# Nanobody variants against a Bacillales helix-turn-helix regulator

An aspartate in a loop just past the end of a helix marked the binding site on the target, a helix-turn-helix transcriptional regulator from Bacillales. It lay among glutamates, lysines and a patch of aliphatic side chains. The binder was a 122-residue nanobody. All structures and binding outcomes were computed predictions, and none was measured.

Target sequence: MKNLNFINARKKKQLTQAELAKLLKFVSKATISNWETGYSKPRLEMALTVSEILDEDVAFLFGYNVQESCTKNLFLYTK

Starting nanobody: QVQLVETGGGLVQAGGSLRLSCAASGNVFRIYLGGWYRQAPGKQRELVAAILKAGTTVYADSVQGRFTISRDNAKNAVYLQMNSLTPEDTAVYFCNAHLYYRGSSGSSQAYWGQGTQVTVSS

A model of the two together, with the target as the first chain:
Amino acid sequence: MKNLNFINARKKKQLTQAELAKLLKFVSKATISNWETGYSKPRLEMALTVSEILDEDVAFLFGYNVQESCTKNLFLYTK
Amino acid sequence: QVQLVETGGGLVQAGGSLRLSCAASGNVFRIYLGGWYRQAPGKQRELVAAILKAGTTVYADSVQGRFTISRDNAKNAVYLQMNSLTPEDTAVYFCNAHLYYRGSSGSSQAYWGQGTQVTVSS
């Protein structure tokens, strides 16, 4: 089942799969493709880094149950 | 509309240094992610360096130890210091920034510059 939330978030940031993979150390383009097709999903630590890069909640992208406000509040507190 | 303007490119001898600057124009509040990419003729665009929201940096293996990315949100700018340049670094360098507008209600946007040429002579 394709992960449309993740696919659309990546495209909104104008990043190719290869470019996103390079921003995430030790991730290949094929791994991004597997996340987009639903074959696999990132572990929570990696999912939080993706959430930071794409500026979307990790729950929205991958269905993890973490506080949405923690991710966005980190941005606000680094002001 | 926000535009990214790259400066600092040009012709340099091998072993030399250049500092690229990327300034965001417009009503920008903060750059939360900045990056530099490059594209040589006939090749795909590749990541050179990025600085993430918390300040973590990422570098391509080919530039590690020679290039340094930094960000200055007071000036809405991202910089790339390029040392020990070789002819293989010859490319058009593009700035990428993910940023928020002043007064924006939480939506971030991503922008690309039009590129600056870097040419390293042997």
């Amino acid at each position: 089942m394709k992960n449309l939330n993740f696919i659309n978030a990546r495209k909104k940031k104008q990043l190719t799969q290869a470019e996103l993979a390079k921003l995430l150390k030790f991730v290949s383009k094929a791994t991004i493709s597997n996340w987009e097709t639903g074959y696999s999903k990132p572990r929570l630590e990696m999912a939080l880094t993706v959430s930071e890069i794409l500026d979307e909640d990790v729950a929205f992208l991958f269905g993890y149950n973490v506080q949405e406000s923690c991710t966005k509040n980190l941005f606000l507190y680094t002001k | 509309q926000v535009q990214l303007v790259e400066t600092g490119g040009g012709l340099v001898q091998a072993g030399g240094s250049l500092r690229l600057s990327c300034a965001a124009s417009g009503n920008v509040f903060r750059i939360y992610l900045g990056g530099w990419y490059r594209q040589a003729p006939g090749k795909q665009r590749e990541l050179v360096a990025a600085i993430l929201k918390a300040g973590t940096t990422v570098y391509a293996d080919s530039v590690q130890g020679r290039f340094t990315i930094s960000r200055d949100n007071a000036k809405n700018a991202v910089y790339l210091q390029m040392n020990s340049l070789t002819p293989e670094d010859t490319a058009v360098y593009f700035c990428n920034a993910h940023l928020y507008y002043r007064g924006s209600s939480g939506s971030s946007q991503a922008y690309w510059g039009q590129g600056t040429q870097v040419t390293v002579s042997s």

Residues were numbered sequentially along each chain, without an antibody scheme. The aspartate was target D55, approached by binder Y32 in CDR1 and by Y100 and S108 in CDR3. CDR2 met target E52 and K25, while the framework covered Q14, E19, K22 and L23. Each variant was built on and compared with the reference, the best design up to that point. Replacements always refer to the binder.

1. V58T with S108G ranked worse than the starting design. V58 in CDR2 had packed against target K25, and S108 in CDR3 had hydrogen-bonded to target K13 and D55. The variant could not be placed reliably on the target. Either the more polar threonine or the loss of the serine hydroxyl could have been responsible.

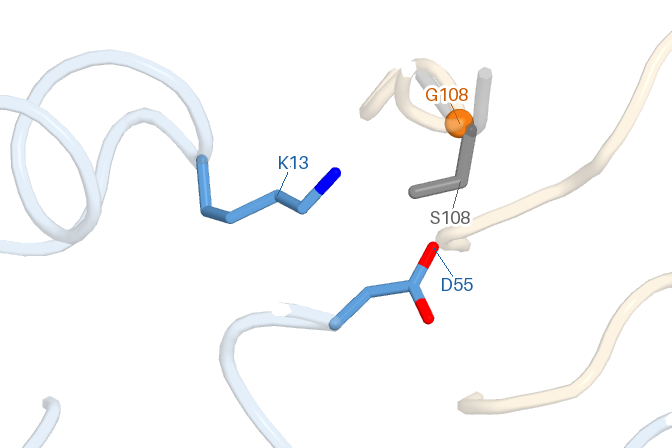
S108G near target K13 and D55, with the variant laid onto the earlier pose, the old side chain in gray, the new in orange and target residues in blue. Dashes in these pictures mark polar contacts in a single prediction; some don't hold up in repeat predictions, and the text doesn't count them.

2. K53R with Y100F was predicted to weaken binding. K53 in CDR2 had packed on target E52 and bonded to it through its own backbone, while Y100 had hydrogen-bonded to target D55. No dependable pose emerged. Phenylalanine lacks the hydroxyl for that bond, a plausible cause, although it was not tested alone.

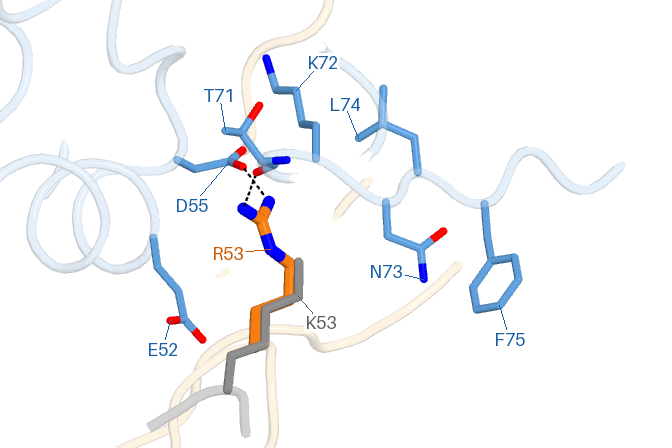
K53R with target E52, D55 and residues T71 to F75.

3. Y100R ranked better and became the reference. The tyrosine's hydrogen bond and packing with target D55 gave way to a salt bridge, suggesting that a positive charge suited this acidic loop. Binder L52 gained packing on target I53, and binder S107 engaged D55 and E56. Binder Y32 and W112 lost packing, and S108 lost its side-chain bond to target K13.

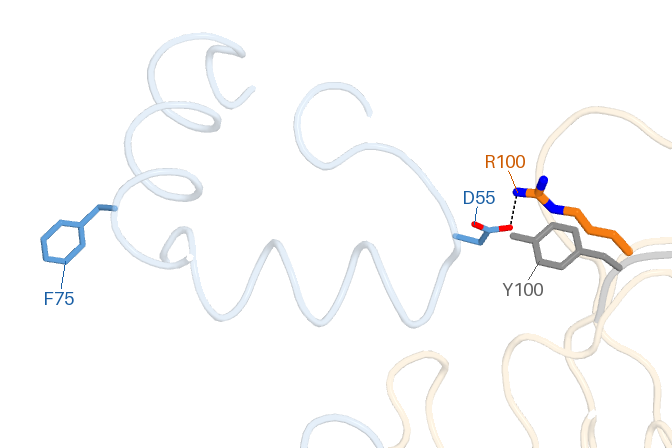
Y100R with target D55 and F75.

4. Combining L33W, A50M, S107Y and A110Y produced a large predicted loss. Binder L33 had packed on target I53, A50 had grazed L23, S107 had bonded to K12 and E56, and A110 had rested against K13 and Q14. Every replacement added bulk, so crowding may explain why no reliable complex was obtained, but no single position could be blamed.

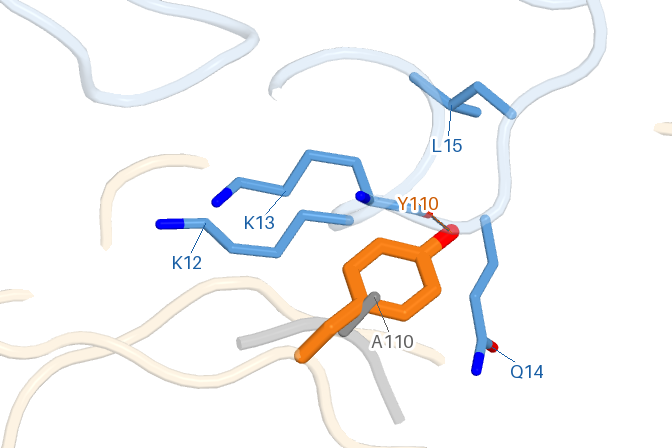
A110Y with target K12, K13, Q14 and L15.

5. L33V with S108D ranked far worse. Valine shortened the CDR1 side chain that had reached target I53, and aspartate replaced a serine that had hydrogen-bonded to target D55. The binding position became uncertain. Repulsion between the two aspartates was a reasonable explanation, though reduced packing may have contributed.

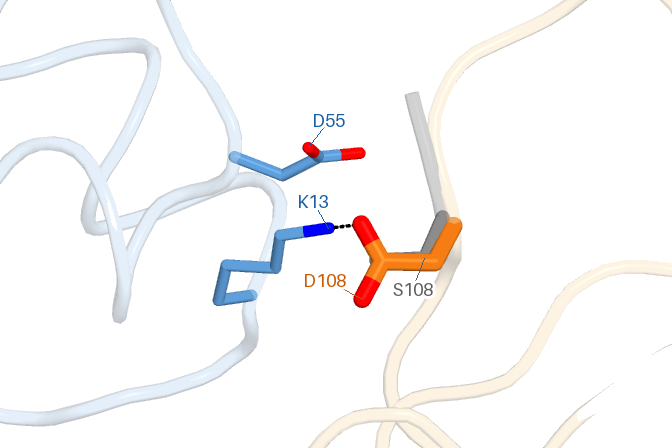
S108D with target K13 and D55.

6. The variant carrying Y32N and Q109D was predicted to bind more tightly, and both replacements were kept. Neither old residue held a steady contact in the reference. N32 hydrogen-bonded to the backbone of target E52 and packed on D55, while D109 in CDR3 formed a salt bridge with target K12. Binder R30 took over the salt bridge to D55 from R100, S107 gained a bond to target K13, and K53 lost its packing on target E52. Either replacement could have supplied the gain.

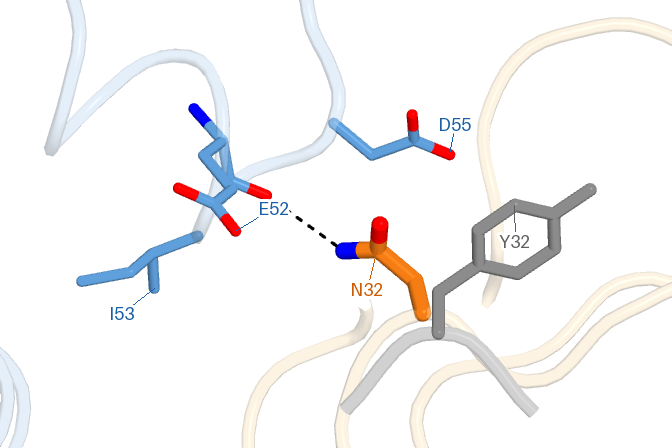
Y32N with target E52, I53 and D55.

7. A110D alone was predicted to weaken binding greatly. The CDR3 alanine had packed against target K13 and Q14, and the aspartate variant yielded no trustworthy pose. Despite the nearby lysine, this position apparently needed a small, uncharged group that could lie close to the target.

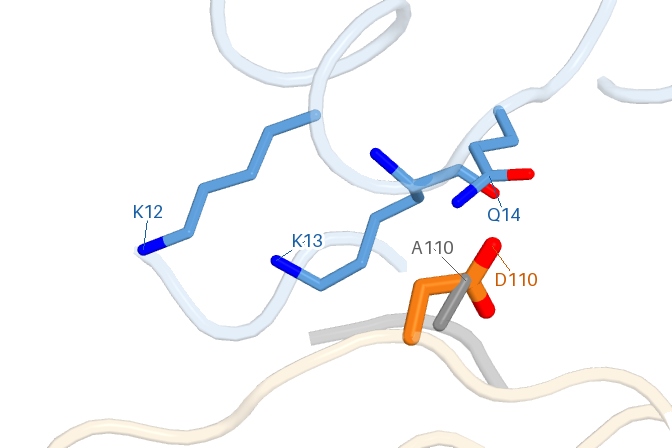
A110D near target K12, K13 and Q14, with the variant laid onto the earlier pose.

8. A54S with T56R, both in CDR2, gave a predicted gain and became the reference. A54 had only brushed target E52, whereas the serine hydrogen-bonded to it. T56 had made no lasting contact, whereas the arginine reached the backbone of target L23. Both replacements supplied hydrogen-bond donors, and their contributions were not separated.

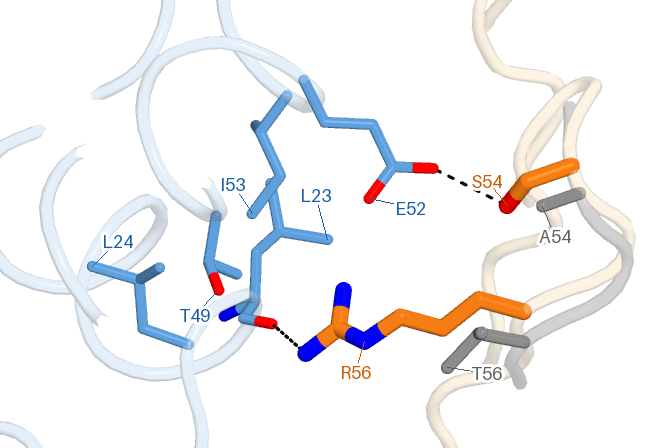
T56R and A54S with target L23, L24, T49, E52 and I53.

9. N32H ranked worse. The asparagine had by then bonded to the backbones of both target E52 and I53. Histidine kept the E52 bond and the packing on D55 but lost I53, suggesting that its ring fitted the helix end less well than an amide. Binder R30 also lost its salt bridge to target D55, and L33 its packing on target L23.

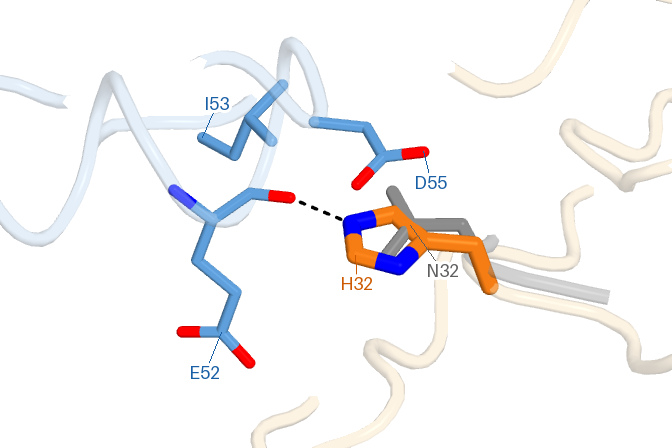
N32H with target E52, I53 and D55.

10. A large predicted loss followed S108E with A110Q. S108 had bonded to target K13 and D55, and A110 had packed on K13 and Q14, with a backbone bond to the latter. No credible pose was found. Glutamate again brought negative charge toward D55, and glutamine may have been too large for the alanine's place.

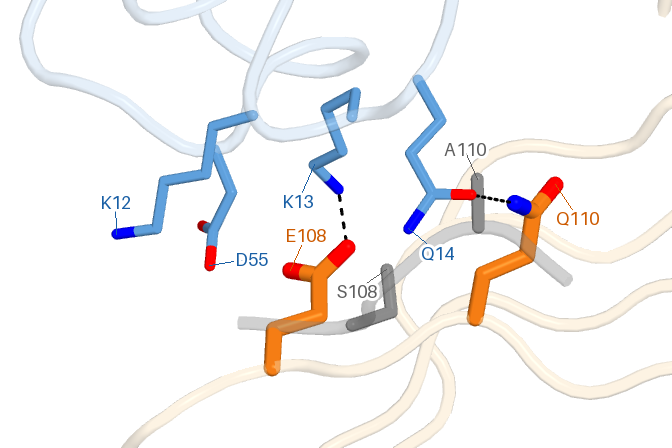
S108E and A110Q with target K12, K13, Q14 and D55.

11. V58I with S107R ranked far worse. I58 kept the valine's packing on target K25 but not on L23. R107 formed a salt bridge with target E56, yet gave up the serine's bonds to K12 and K13 and its packing on D55 and E56. Binder N32 and R56 also lost their bonds to the backbones of target E52 and L23, respectively. The new charge pair apparently could not make up for the disrupted network.

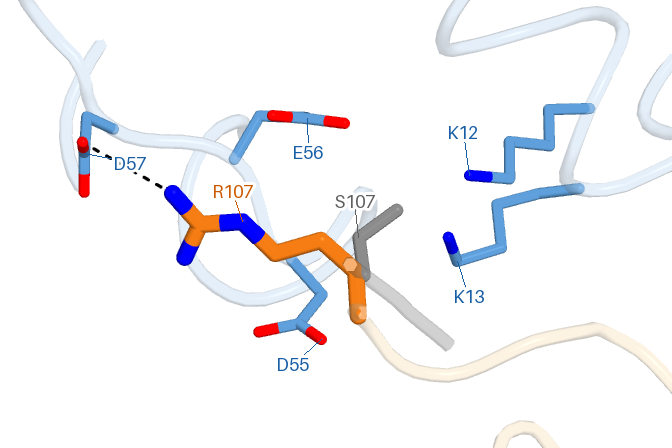
S107R with target K12, K13, D55, E56 and D57.

12. With S54T and D109G, the nanobody was predicted to bind much more weakly. S54 had hydrogen-bonded to target E52, and D109 had paired with target K12. Glycine removed that charge, while threonine kept a hydroxyl but added a branch. The pose was too uncertain to show which mattered.

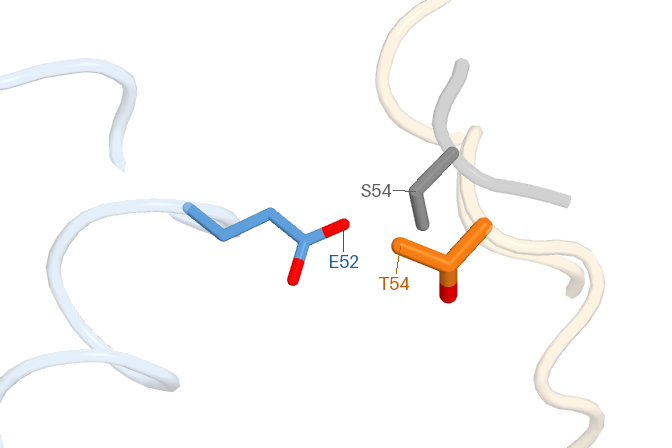
S54T with target E52.

13. F29L, I31M, K53R and Y101L together ranked better and were all carried forward. Positions 29 and 31 in CDR1 and 101 in CDR3 made no steady target contact before or after, and R53 merely skimmed target E52. Elsewhere, binder S54 added a backbone bond to E52, R100 regained the salt bridge to target D55 from R30, and R56 lost its bond to target L23. The contacts did not clearly explain the gain, although K53R was evidently tolerated here.

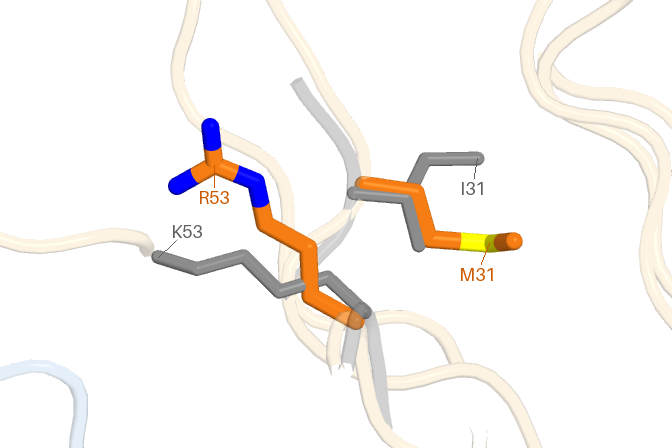
K53R and I31M, with the old binder laid onto the new pose and no target residue close enough to be drawn.

14. The combination of L52Y, R56H, V58I and R100L was predicted to weaken binding sharply. Binder L52 had packed on target E52 and I53, V58 had packed on L23 and K25, and R56 had lightly touched T49 and E52. The variant had no reliable pose. Leucine could not keep the salt bridge from R100 to target D55, but the CDR2 replacements may have mattered as well.

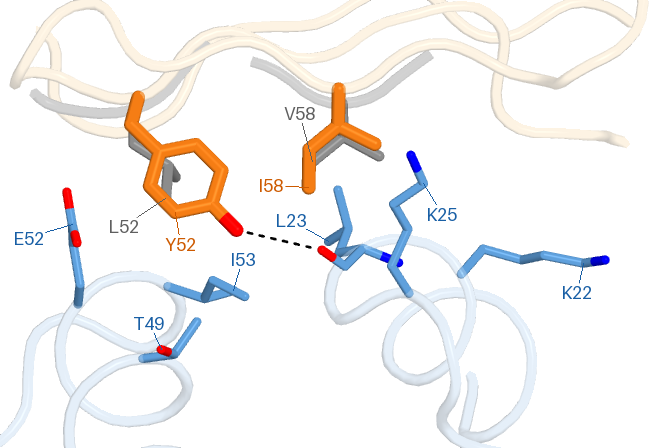
L52Y and V58I with target K22, L23, K25, T49, E52 and I53.

15. L33Y with L52W ranked far worse. Y33 still packed on target L23, and W52 added L23 to the leucine's contacts with E52 and I53. However, binder N32 traded its bonds to the target backbone and its packing on D55 for a hydrogen bond to D55. The larger rings may have displaced CDR1 from the helix end.

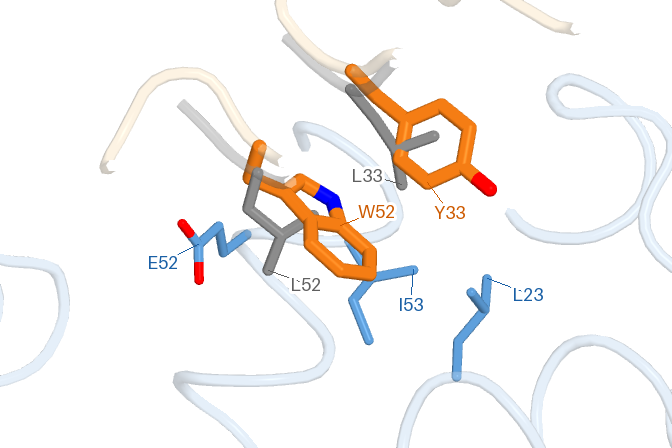
L52W and L33Y with target L23, E52 and I53.

16. A50L with S54E brought a large predicted loss. L50 in CDR2 packed on target L23, which alanine had scarcely reached, but E54 replaced the serine's bonds to target E52 with a close approach of like charges. Binder N32 again lost its hold on the target backbone. Repulsion probably contributed, and new contacts from binder R30, N32 and L33 did not compensate.

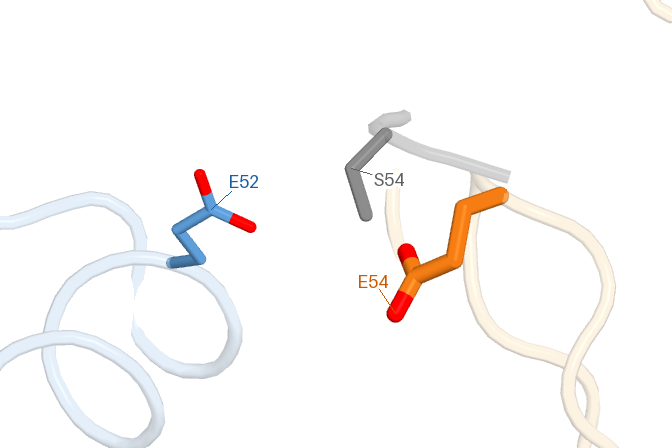
S54E with target E52.

17. N32R with S54D was predicted to bind more weakly. R32 formed salt bridges with target E52 and D55 in place of the asparagine's bonds to the target backbone, while D54 made no steady contact. Binder H98 gained a bond to the backbone of target I53, and S107 lost its packing on target E56. The added charge pairs seemed not to offset the lost hydrogen bonds.

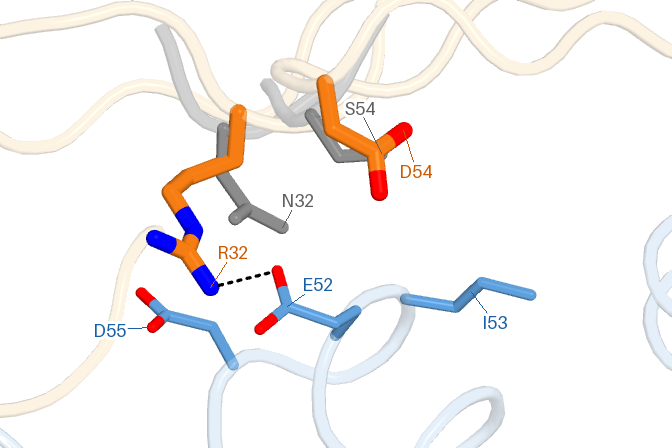
N32R and S54D with target E52, I53 and D55.

18. H98T with S107G, both in CDR3, ranked far worse. T98 packed on target K13 as histidine had. G107 only grazed target K12, losing the serine's bonds to K12, K13 and E56, and binder S108 lost a backbone bond to target D55. Although binder R30 regained its salt bridge, the missing serine network was the likelier cause.

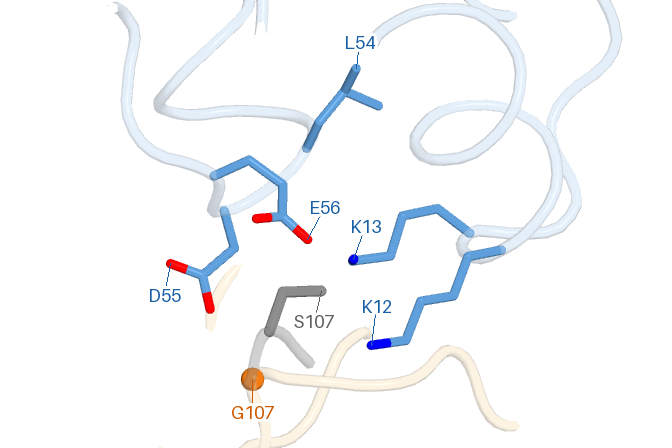
S107G with target K12, K13, L54, D55 and E56.

19. N32S with L52W was predicted to weaken binding considerably. S32 still packed on target D55 but no longer bonded to the backbone of E52 or I53, perhaps because it was too short. W52 again extended its packing to target L23. As in variant 15, broader packing came with the loss of those bonds.

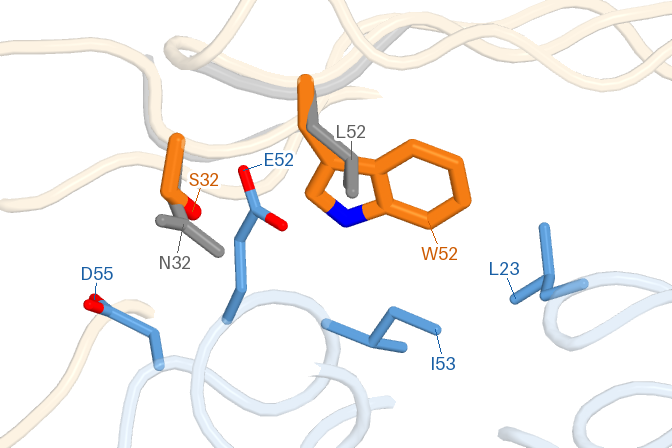
L52W and N32S with target L23, E52, I53 and D55.

Variant 13 was the best design overall and ranked far better than the start, with a confidently predicted interface. It carried F29L, I31M, Y32N, K53R, A54S, T56R, Y100R, Y101L and Q109D.

Final nanobody: QVQLVETGGGLVQAGGSLRLSCAASGNVLRMNLGGWYRQAPGKQRELVAAILRSGRTVYADSVQGRFTISRDNAKNAVYLQMNSLTPEDTAVYFCNAHLRLRGSSGSSDAYWGQGTQVTVSS

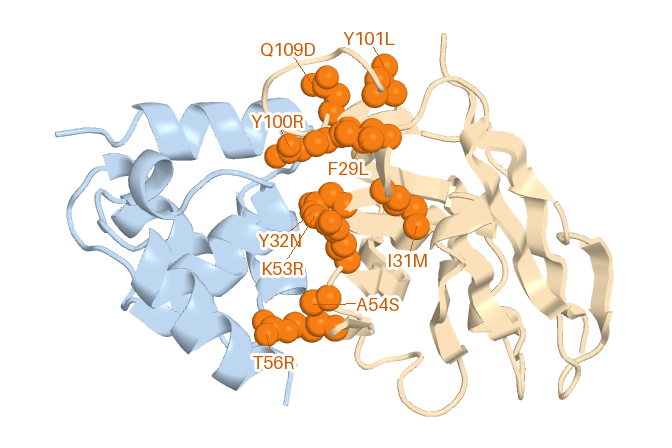
The final complex, with the target in pale blue, the binder in pale orange and side chains that differ from the start as orange spheres.

The predictions favored compact polar side chains around the target's helix end and acidic loop: binder N32 for the backbone of E52 and I53, S54 for E52, and S107 and S108 spanning K12, K13, D55 and E56. They also favored complementary charges, with binder R100 facing target D55 and binder D109 facing target K12.

Binder L33, L52 and V58 supplied modest aliphatic packing around target L23 and I53, while H98 and the small A110 lay against target K13. Framework Y37, R45, L47 and W112 contacted target E19, K22, L23 and Q14, but were never varied.

The predictions disfavored acidic residues at binder positions 54, 108 and 110, aromatic bulk at 33 and 52, and new salt bridges or packing gained at the expense of existing hydrogen bonds. Only Y100R, A110D and N32H were tested alone, so the other preferences remained inferences from combined replacements.